Designing a minibinder against 2-dehydropantoate 2-reductase

A phenylalanine on one of the target's strands marks the middle of this site, with nonpolar side chains around it and a loop at either end of the strand. The target is 2-dehydropantoate 2-reductase from the Terrabacteria group, possibly just one domain of it, and the binder is a 69-residue miniprotein. Every structure and binding effect described here is computed, and nothing has been measured.

Target sequence: MKYGIIGAGAMGIRYGVMMQENAGIEVDYIETWESNLAKIKEQGGVLVARDHQNRHLVPVNIYRPEECHGHPDVWIIFKKQMQLADELERDSRAGLFHPDQYVFSAMNGMGHLKNCAVFPN

Starting binder: MSIPFIRLPQIEEYLENYGDIDDDKLVSIFIAAMEKFIYLAKDNKEFNDPEEISKAFIELFKEYIKKYR

Computed backbone of the complex, before any changes:
């Protein structure tokens, strides 16, 4: 099953990296925050620490909405309620959503992961 | 939106009743619940109310937390 994460902030990265590292799940990330996207692309991934140790770079497949052609089976949206409507409209216009997909929205978060720190660039 | 759209629960509030769950286990339970829900839902095309779909997923996720935590 292919996964996509909408929102490459701290929460989206924490879940996505754990999915990649713990389960070997292929994840496509969608980011509309241009400075964050540019930093991640320049760095070649995201810098994380697991269990407050082993700071390491995790490669991520990250795209603008219009650039992603991965066609995941499942989208997980890590956006707060105030941002969700604008995000959905933008991603729909970019052609990300198809009838055979499922979309899970984490508007209020899925709890904070305690053992995966994401370092700012 | 014509695609299934599931609103996830506020897991922090829910977790207060079950104690701390290891991060790796929480992510595994979440993935398992999503995949099970999708498997069950694909055979029920009449199940299309977004609010009822979300409630159904939340109950499955709670069940999985109780079972696997």
């Amino acid at each position: 099953m292919k996964y996509g994460i909408i929102g490459a902030g701290a929460m989206g990265i924490r879940y996505g990296v754990m999915m990649q590292e713990n389960a070997g799940i292929e994840v496509d990330y969608i980011e509309t925050w241009e400075s964050n996207l540019a930093k991640i692309k320049e760095q070649g991934g995201v810098l994380v620490a697991r269990d407050h140790q082993n700071r390491h770079l995790v490669p991520v497949n990250i795209y603008r909405p219009e650039e992603c052609h991965g066609h995941p089976d499942v989208w997980i949206i890590f956006k707060k309620q105030m941002q969700l409507a604008d995000e959905l409209e933008r991603d729909s216009r970019a052609g990300l959503f198809h009838p055979d997909q499922y979309v899970f929205s984490a508007m209020n978060g899925m709890g904070h992961l305690k053992n995966c720190a994401v370092f700012p660039n | 939106m014509s695609i299934p759209f599931i609103r996830l629960p506020q897991i922090e509030e829910y977790l207060e009743n079950y104690g701390d769950i290891d991060d790796d286990k929480l992510v595994s339970i979440f993935i398992a619940a999503m995949e099970k829900f999708i498997y069950l839902a694909k055979d029920n095309k009449e199940f299309n109310d977004p609010e009822e779909i979300s409630k159904a997923f939340i109950e499955l996720f709670k069940e999985y937390i109780k079972k696997y935590r």

That phenylalanine is the target's F104. In the starting model, a short binder strand pairs with the target's backbone on either side of it, at V103 and S105. The binder's first helix lies across target residues including Y15, M18 and I76, and its second helix also reaches F104. Each variant carries a binder mutation and is compared with the working design, meaning the best one so far.

Variant 1. F61T changes a residue in the binder's second helix that has no steady contact with the target. The variant is predicted to bind worse and is set aside. Threonine makes no steady contact either, although binder L26 and K42 pick up target G111 and Y102. The phenylalanine may support the binder's own fold, which a small, polar side chain would do less well.

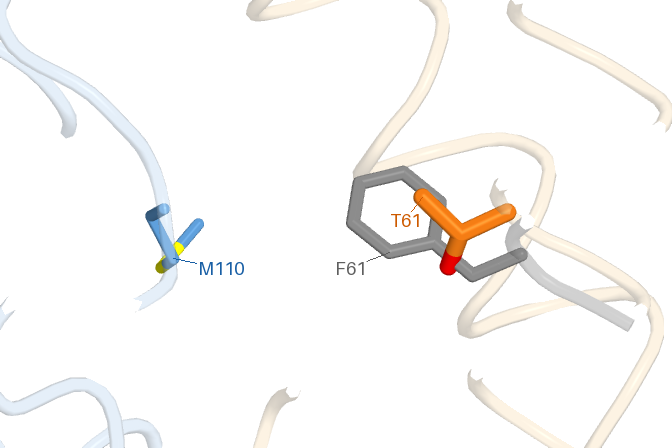
F61T near target M110, with the old side chain in gray, the new one in orange and target residues in blue. In every panel, a dashed line is a polar contact in that particular model; the discussion ignores those that don't recur across predictions.

Variant 2. M34K alters the first helix, where methionine rests against the target's Y3, I76 and F104. Predicted affinity is far lower, and the mutation is dropped. The calculation cannot place this variant with confidence. Lysine is about as long as methionine, but its charged tip would probably be costly to bury among these largely nonpolar neighbors.

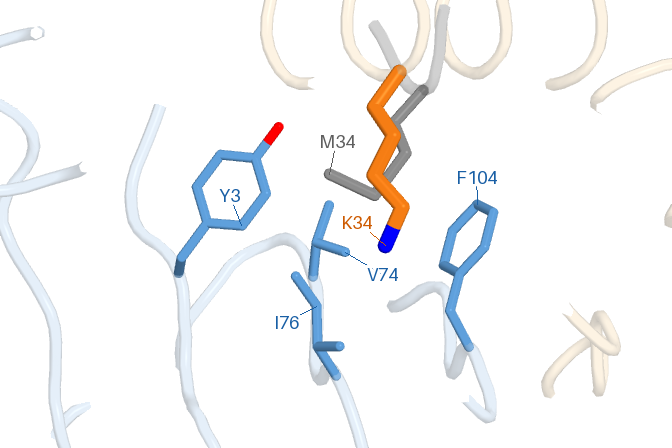
M34K with target Y3, V74, I76 and F104.

Variant 3. D24L replaces a first-helix aspartate that touches target M18, hydrogen-bonds to N22 and forms a salt bridge with R50. The two designs are about level by the score, so D24 stays. Leucine lies against M18 and N22 without the polar bonds. Either those bonds add little, or the nonpolar contact makes up for them.

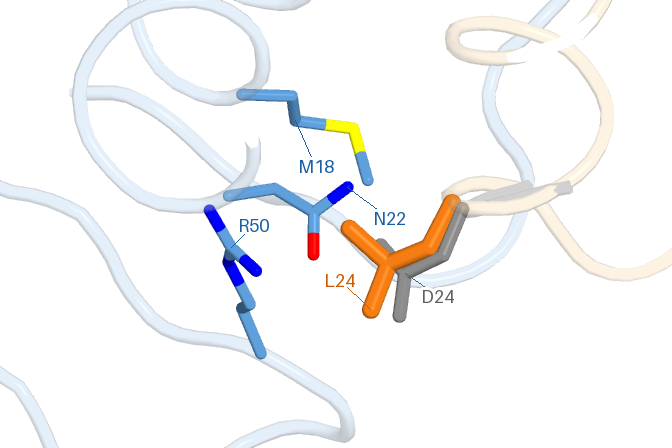
D24L with target M18, N22 and R50.

Variant 4. V27W sits a turn further along, where valine nestles among target Y15, M18 and L113. The calculation strongly disfavors it, and valine is retained. Tryptophan keeps Y15 and M18 and reaches M19, I76, F78 and M110, but the binder shifts. Binder M1 leaves target L88 and F97, and binder R7 leaves target M107. The ring is probably too large to fit without displacing other parts of the interface.

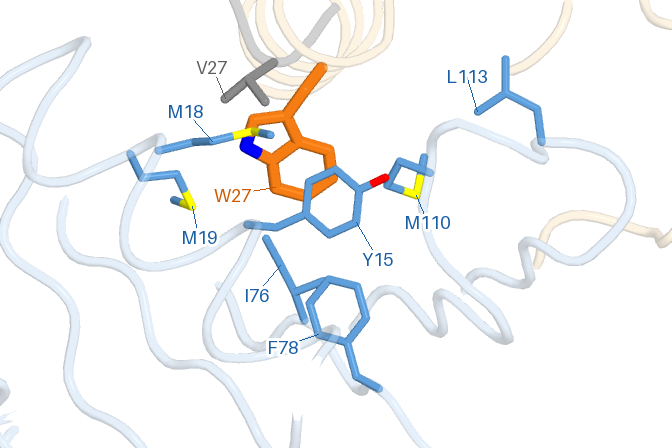
V27W with target Y15, M18, M19, I76, F78, M110 and L113.

Variant 5. F57Y adds a hydroxyl to the second-helix ring that meets target F104. This variant is far inferior by the score and is not kept. Tyrosine still meets F104, but the binder moves, again losing its contacts with target L88, F97 and M107. The hydroxyl may lack room or a hydrogen-bond partner in these nonpolar surroundings.

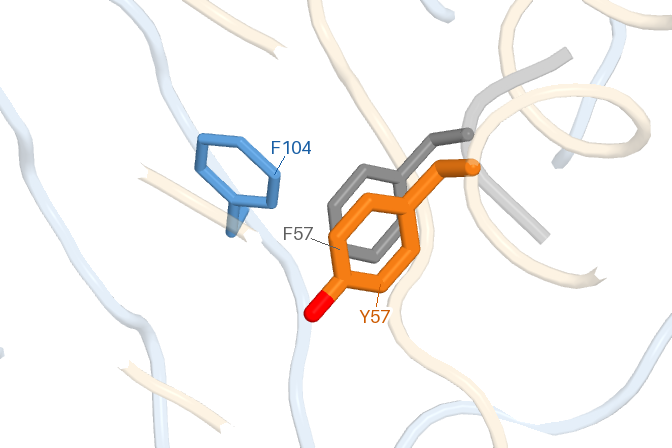
F57Y with target F104.

Variant 6. E35A shortens a first-helix glutamate that lies against the target's M1 and Y3 and hydrogen-bonds to Y3. Binding is predicted to be much worse, so glutamate stays. No reliable binding position emerges. Alanine removes both the side chain's reach and its hydrogen bond, and this variant cannot tell us which matters more.

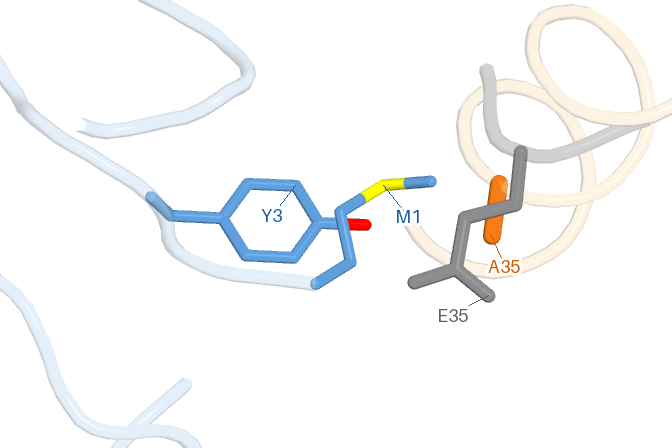
E35A with target M1 and Y3.

Variant 7. E12Y falls in the loop after the binder's strand, where glutamate touches target G111. It is heavily disfavored by the calculation and is discarded. The model does not settle on a dependable arrangement of the complex. A bulky ring might crowd the target's loop, but the modest original contact does not explain so large an effect.

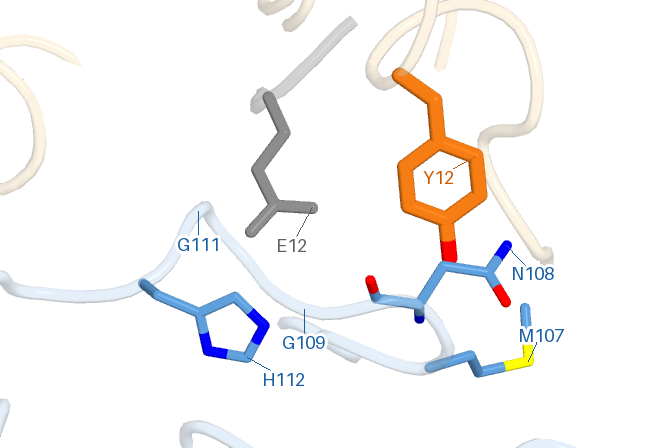
E12Y laid onto the working design's pose, with target M107, N108, G109, G111 and H112.

Variant 8. I3P changes the binder's N-terminal loop, where isoleucine contacts target F97, H98, P99 and V103. The variant is predicted to bind better and becomes the working design. Proline contacts F97, H98, Q101 and V103. Elsewhere, binder I11 gains a backbone hydrogen bond with target G109, while binder M1 lets go of L88 and F97. Proline restricts the backbone while offering a nonpolar surface, so it may hold the approach to the strand in a suitable shape.

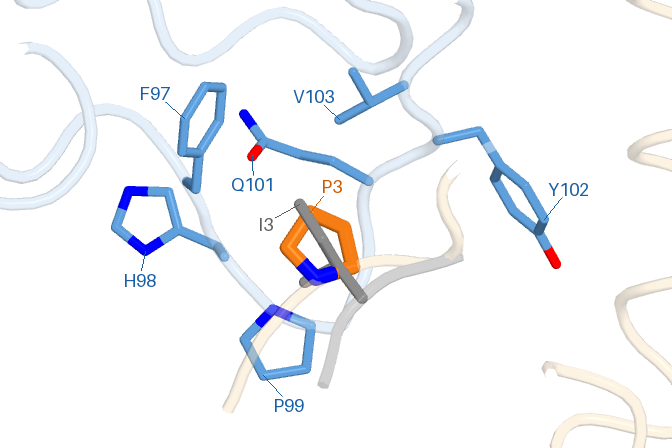
I3P with target F97, H98, P99, Q101, Y102 and V103.

Variant 9. I6L swaps isomers in the binder's strand, at a residue that makes backbone hydrogen bonds with target V103 and S105 and rests its side chain on F104. Predicted affinity falls sharply, and isoleucine is retained. Leucine preserves these contacts, yet binder L8, D20 and F30 lose target M110, K114 and I76, respectively. Isoleucine branches next to the backbone, which suits strands, and its shape may help seat the rest of the binder.

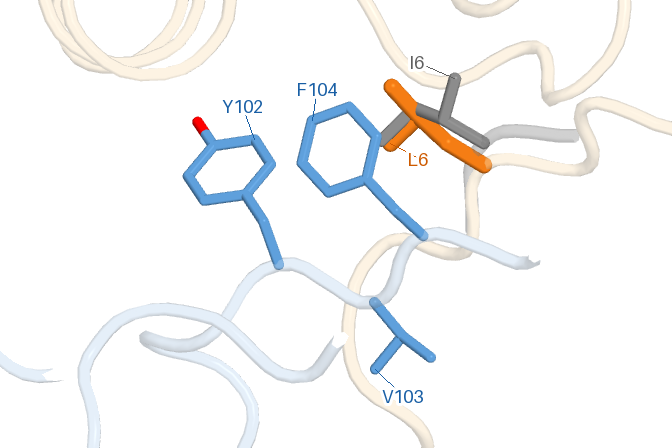
I6L with target Y102, V103 and F104.

Variant 10. P3L replaces the proline that sits against target F97, H98, Q101 and V103. By the score it is greatly inferior, so proline stays. Leucine touches all of these and P99 as well, but binder L8, F30 and A41 lose target F104, Y15 and Y102, respectively. Nonpolar contact alone seems insufficient here, which fits a role for proline's backbone restraint.

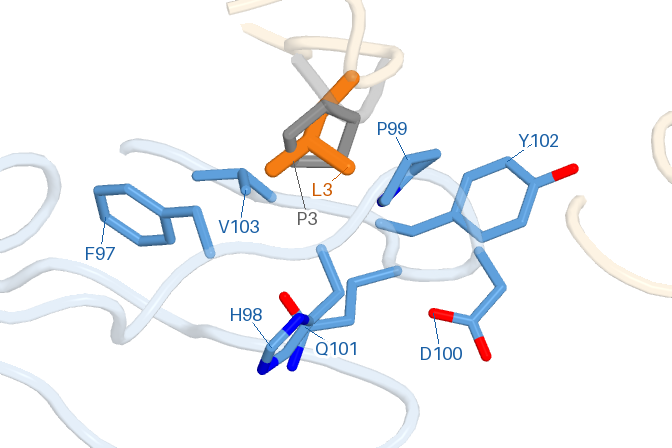
P3L with target V103 and the stretch from F97 to Y102.

Variant 11. P3S puts a small polar residue in place of the same proline, beside target F97, H98, Q101 and V103. This variant is predicted to bind far worse and is not carried forward. Serine hydrogen-bonds to the backbone of H98 and Q101, and binder Q10 gains target N108. These gains apparently cannot replace the ring's rigidity and nonpolar fit.

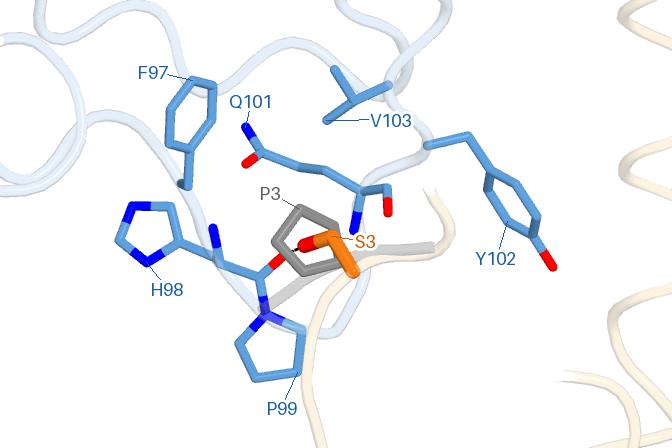
P3S with target F97, H98, P99, Q101, Y102 and V103.

Variant 12. S2M changes the neighboring binder serine, which only grazes target P99. The calculation favors it, and it joins I3P in the working design. Methionine lies against target F97, and binder G19 gains a backbone hydrogen bond to target K114. Binder L8 loses side-chain contact with F104 and S105, and I11 loses its bond to G109. The likely benefit is nonpolar cover for F97, though the other changes blur that reading.

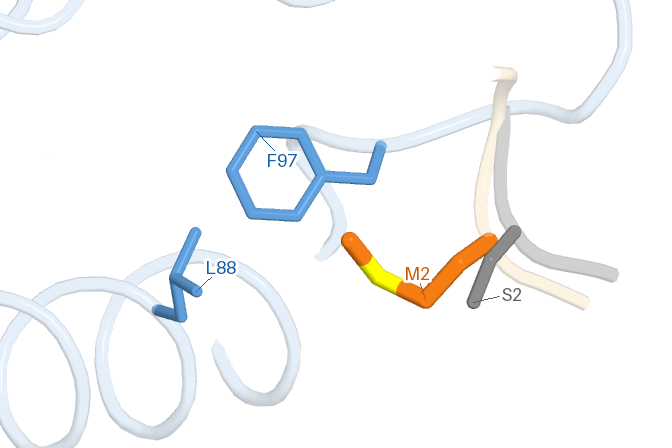
S2M with target L88 and F97.

Variant 13. E35L returns to the glutamate that contacts the target's M1 and hydrogen-bonds to Y3. Its predicted affinity is much lower, and the working design is unchanged. Leucine touches Y3 and I25 but cannot make the hydrogen bond. Despite some new contacts elsewhere, binder G19 and D23 lose target K114, and D23 also loses M18. Together with the alanine result, this suggests that the position needs glutamate's polar tip as well as its bulk.

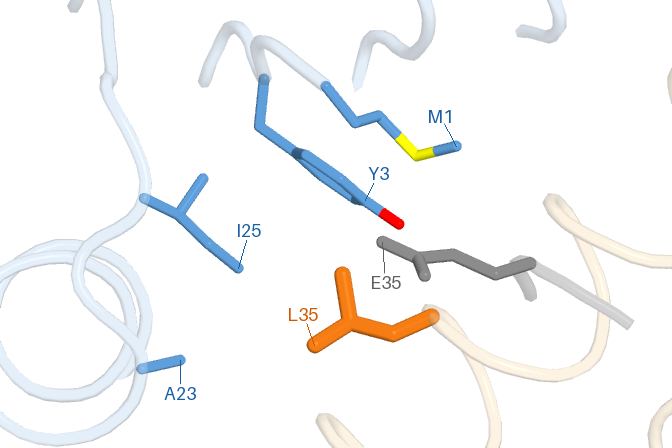
E35L with target M1, Y3, A23 and I25.

Variant 14. K42R exchanges positive side chains in the first helix, where lysine just brushes target Y102. Predicted binding is essentially unchanged, and lysine remains. Arginine makes only glancing contact with the target's M1, D73 and Y102. The position seems too peripheral for this swap to matter.

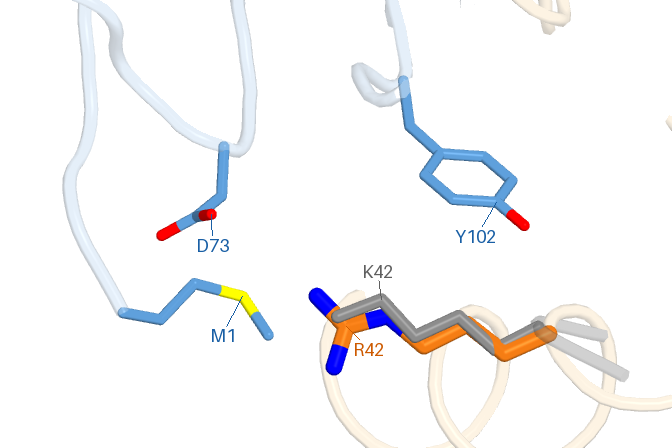
K42R with target M1, D73 and Y102.

Variant 15. Q10P alters the loop after the binder's strand, where glutamine lightly touches target G109. The calculation shows no clear preference, so Q10 stays. Proline skims N108 and G109, and binder L26 gains target G111. The loop appears to tolerate a stiffer backbone here without profiting from it.

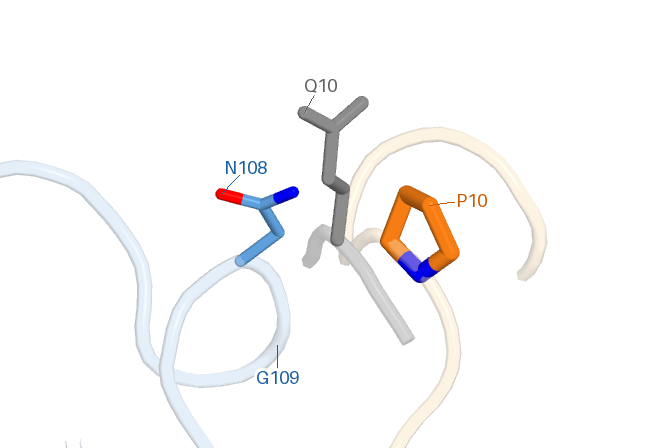
Q10P with target N108 and G109.

Variant 16. F37H changes a first-helix ring that has only marginal contact with target F104. The variant is markedly inferior by the score and is dropped. Histidine's contact with F104 is just as faint. Binder R7 and L8 gain target M107 and S105, while binder P3 and I38 lose target P99 and M1. Direct contacts explain little, but a more polar ring may weaken the binder's core beside the interface.

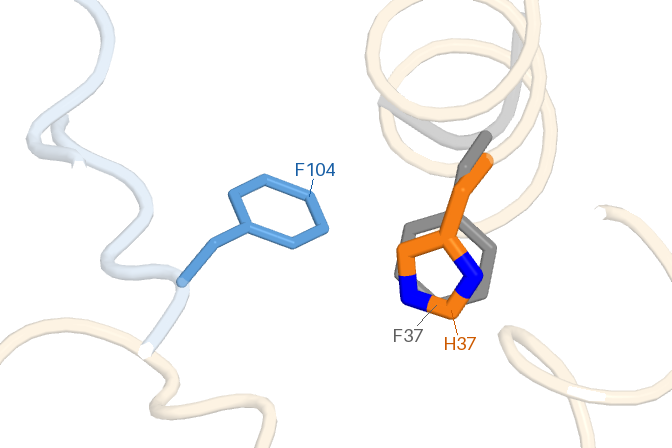
F37H with target F104.

Variant 17. I6S revisits the strand residue that pairs with target V103 and S105 and leans on F104. It is predicted to bind much worse, and I6 stays. The model gives no trustworthy placement for the binder. Serine could in principle make the same backbone bonds, so, as with leucine, the loss probably reflects isoleucine's shape and strand preference.

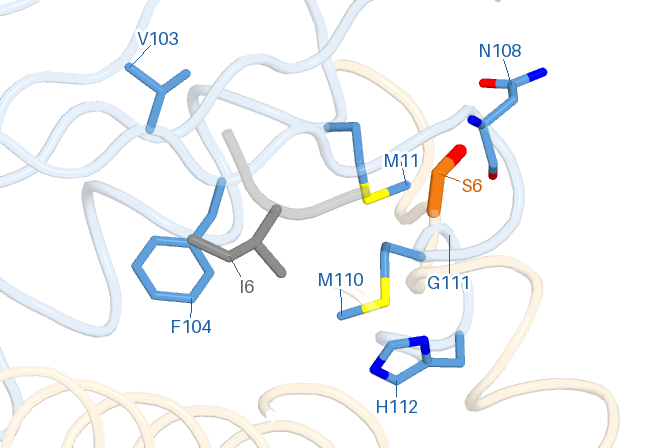
I6S laid onto the working design's pose, with target residues including V103, F104, N108 and M110.

Variant 18. Y18L replaces a binder loop tyrosine that makes slight contact with target H112. Predicted affinity is about the same, and the mutation is not adopted. Leucine has no steady target contact, while binder K42 gains target Y102. The tyrosine's ring probably contributes little to the interface.

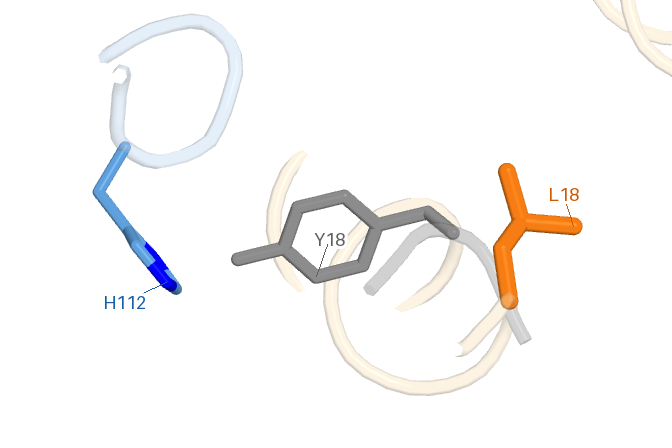
Y18L with target H112.

The best design overall is variant 12, which carries S2M+I3P. It is predicted to bind far better than the starting design, and its interface is modelled with confidence.

Final binder: MMPPFIRLPQIEEYLENYGDIDDDKLVSIFIAAMEKFIYLAKDNKEFNDPEEISKAFIELFKEYIKKYR

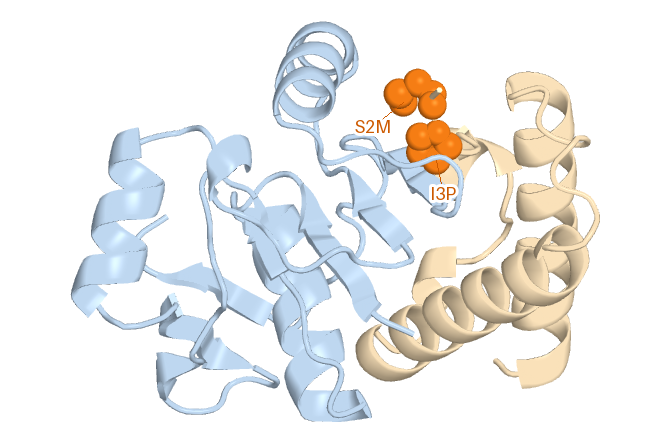
The whole final complex, with the target in pale blue, the binder in pale orange and the side chains changed by S2M+I3P as orange spheres.

Against this target, the predictions favor a binder strand paired with target V103 and S105, with isoleucine at binder position 6 resting on F104. Just ahead of that strand, they favor proline at position 3 and a nonpolar methionine at position 2, both against target F97. Along the helices, they favor compact V27 among target Y15, M18 and L113, uncharged M34 against target I76 and F104, and F57 beside F104. Binder E35 supplies the preferred polar partner for target Y3. Binder F37 and F61 are worth keeping despite little or no direct contact, probably because they support the fold.

The substitutions tried at binder positions 10, 18, 24 and 42 make little predicted difference. The calculations argue against a large ring at binder position 12 or 27, charge at 34, a hydroxyl at 57, loss of the glutamate at 35, and leucine or serine at 3 or 6, even where the replacement keeps or adds local contacts.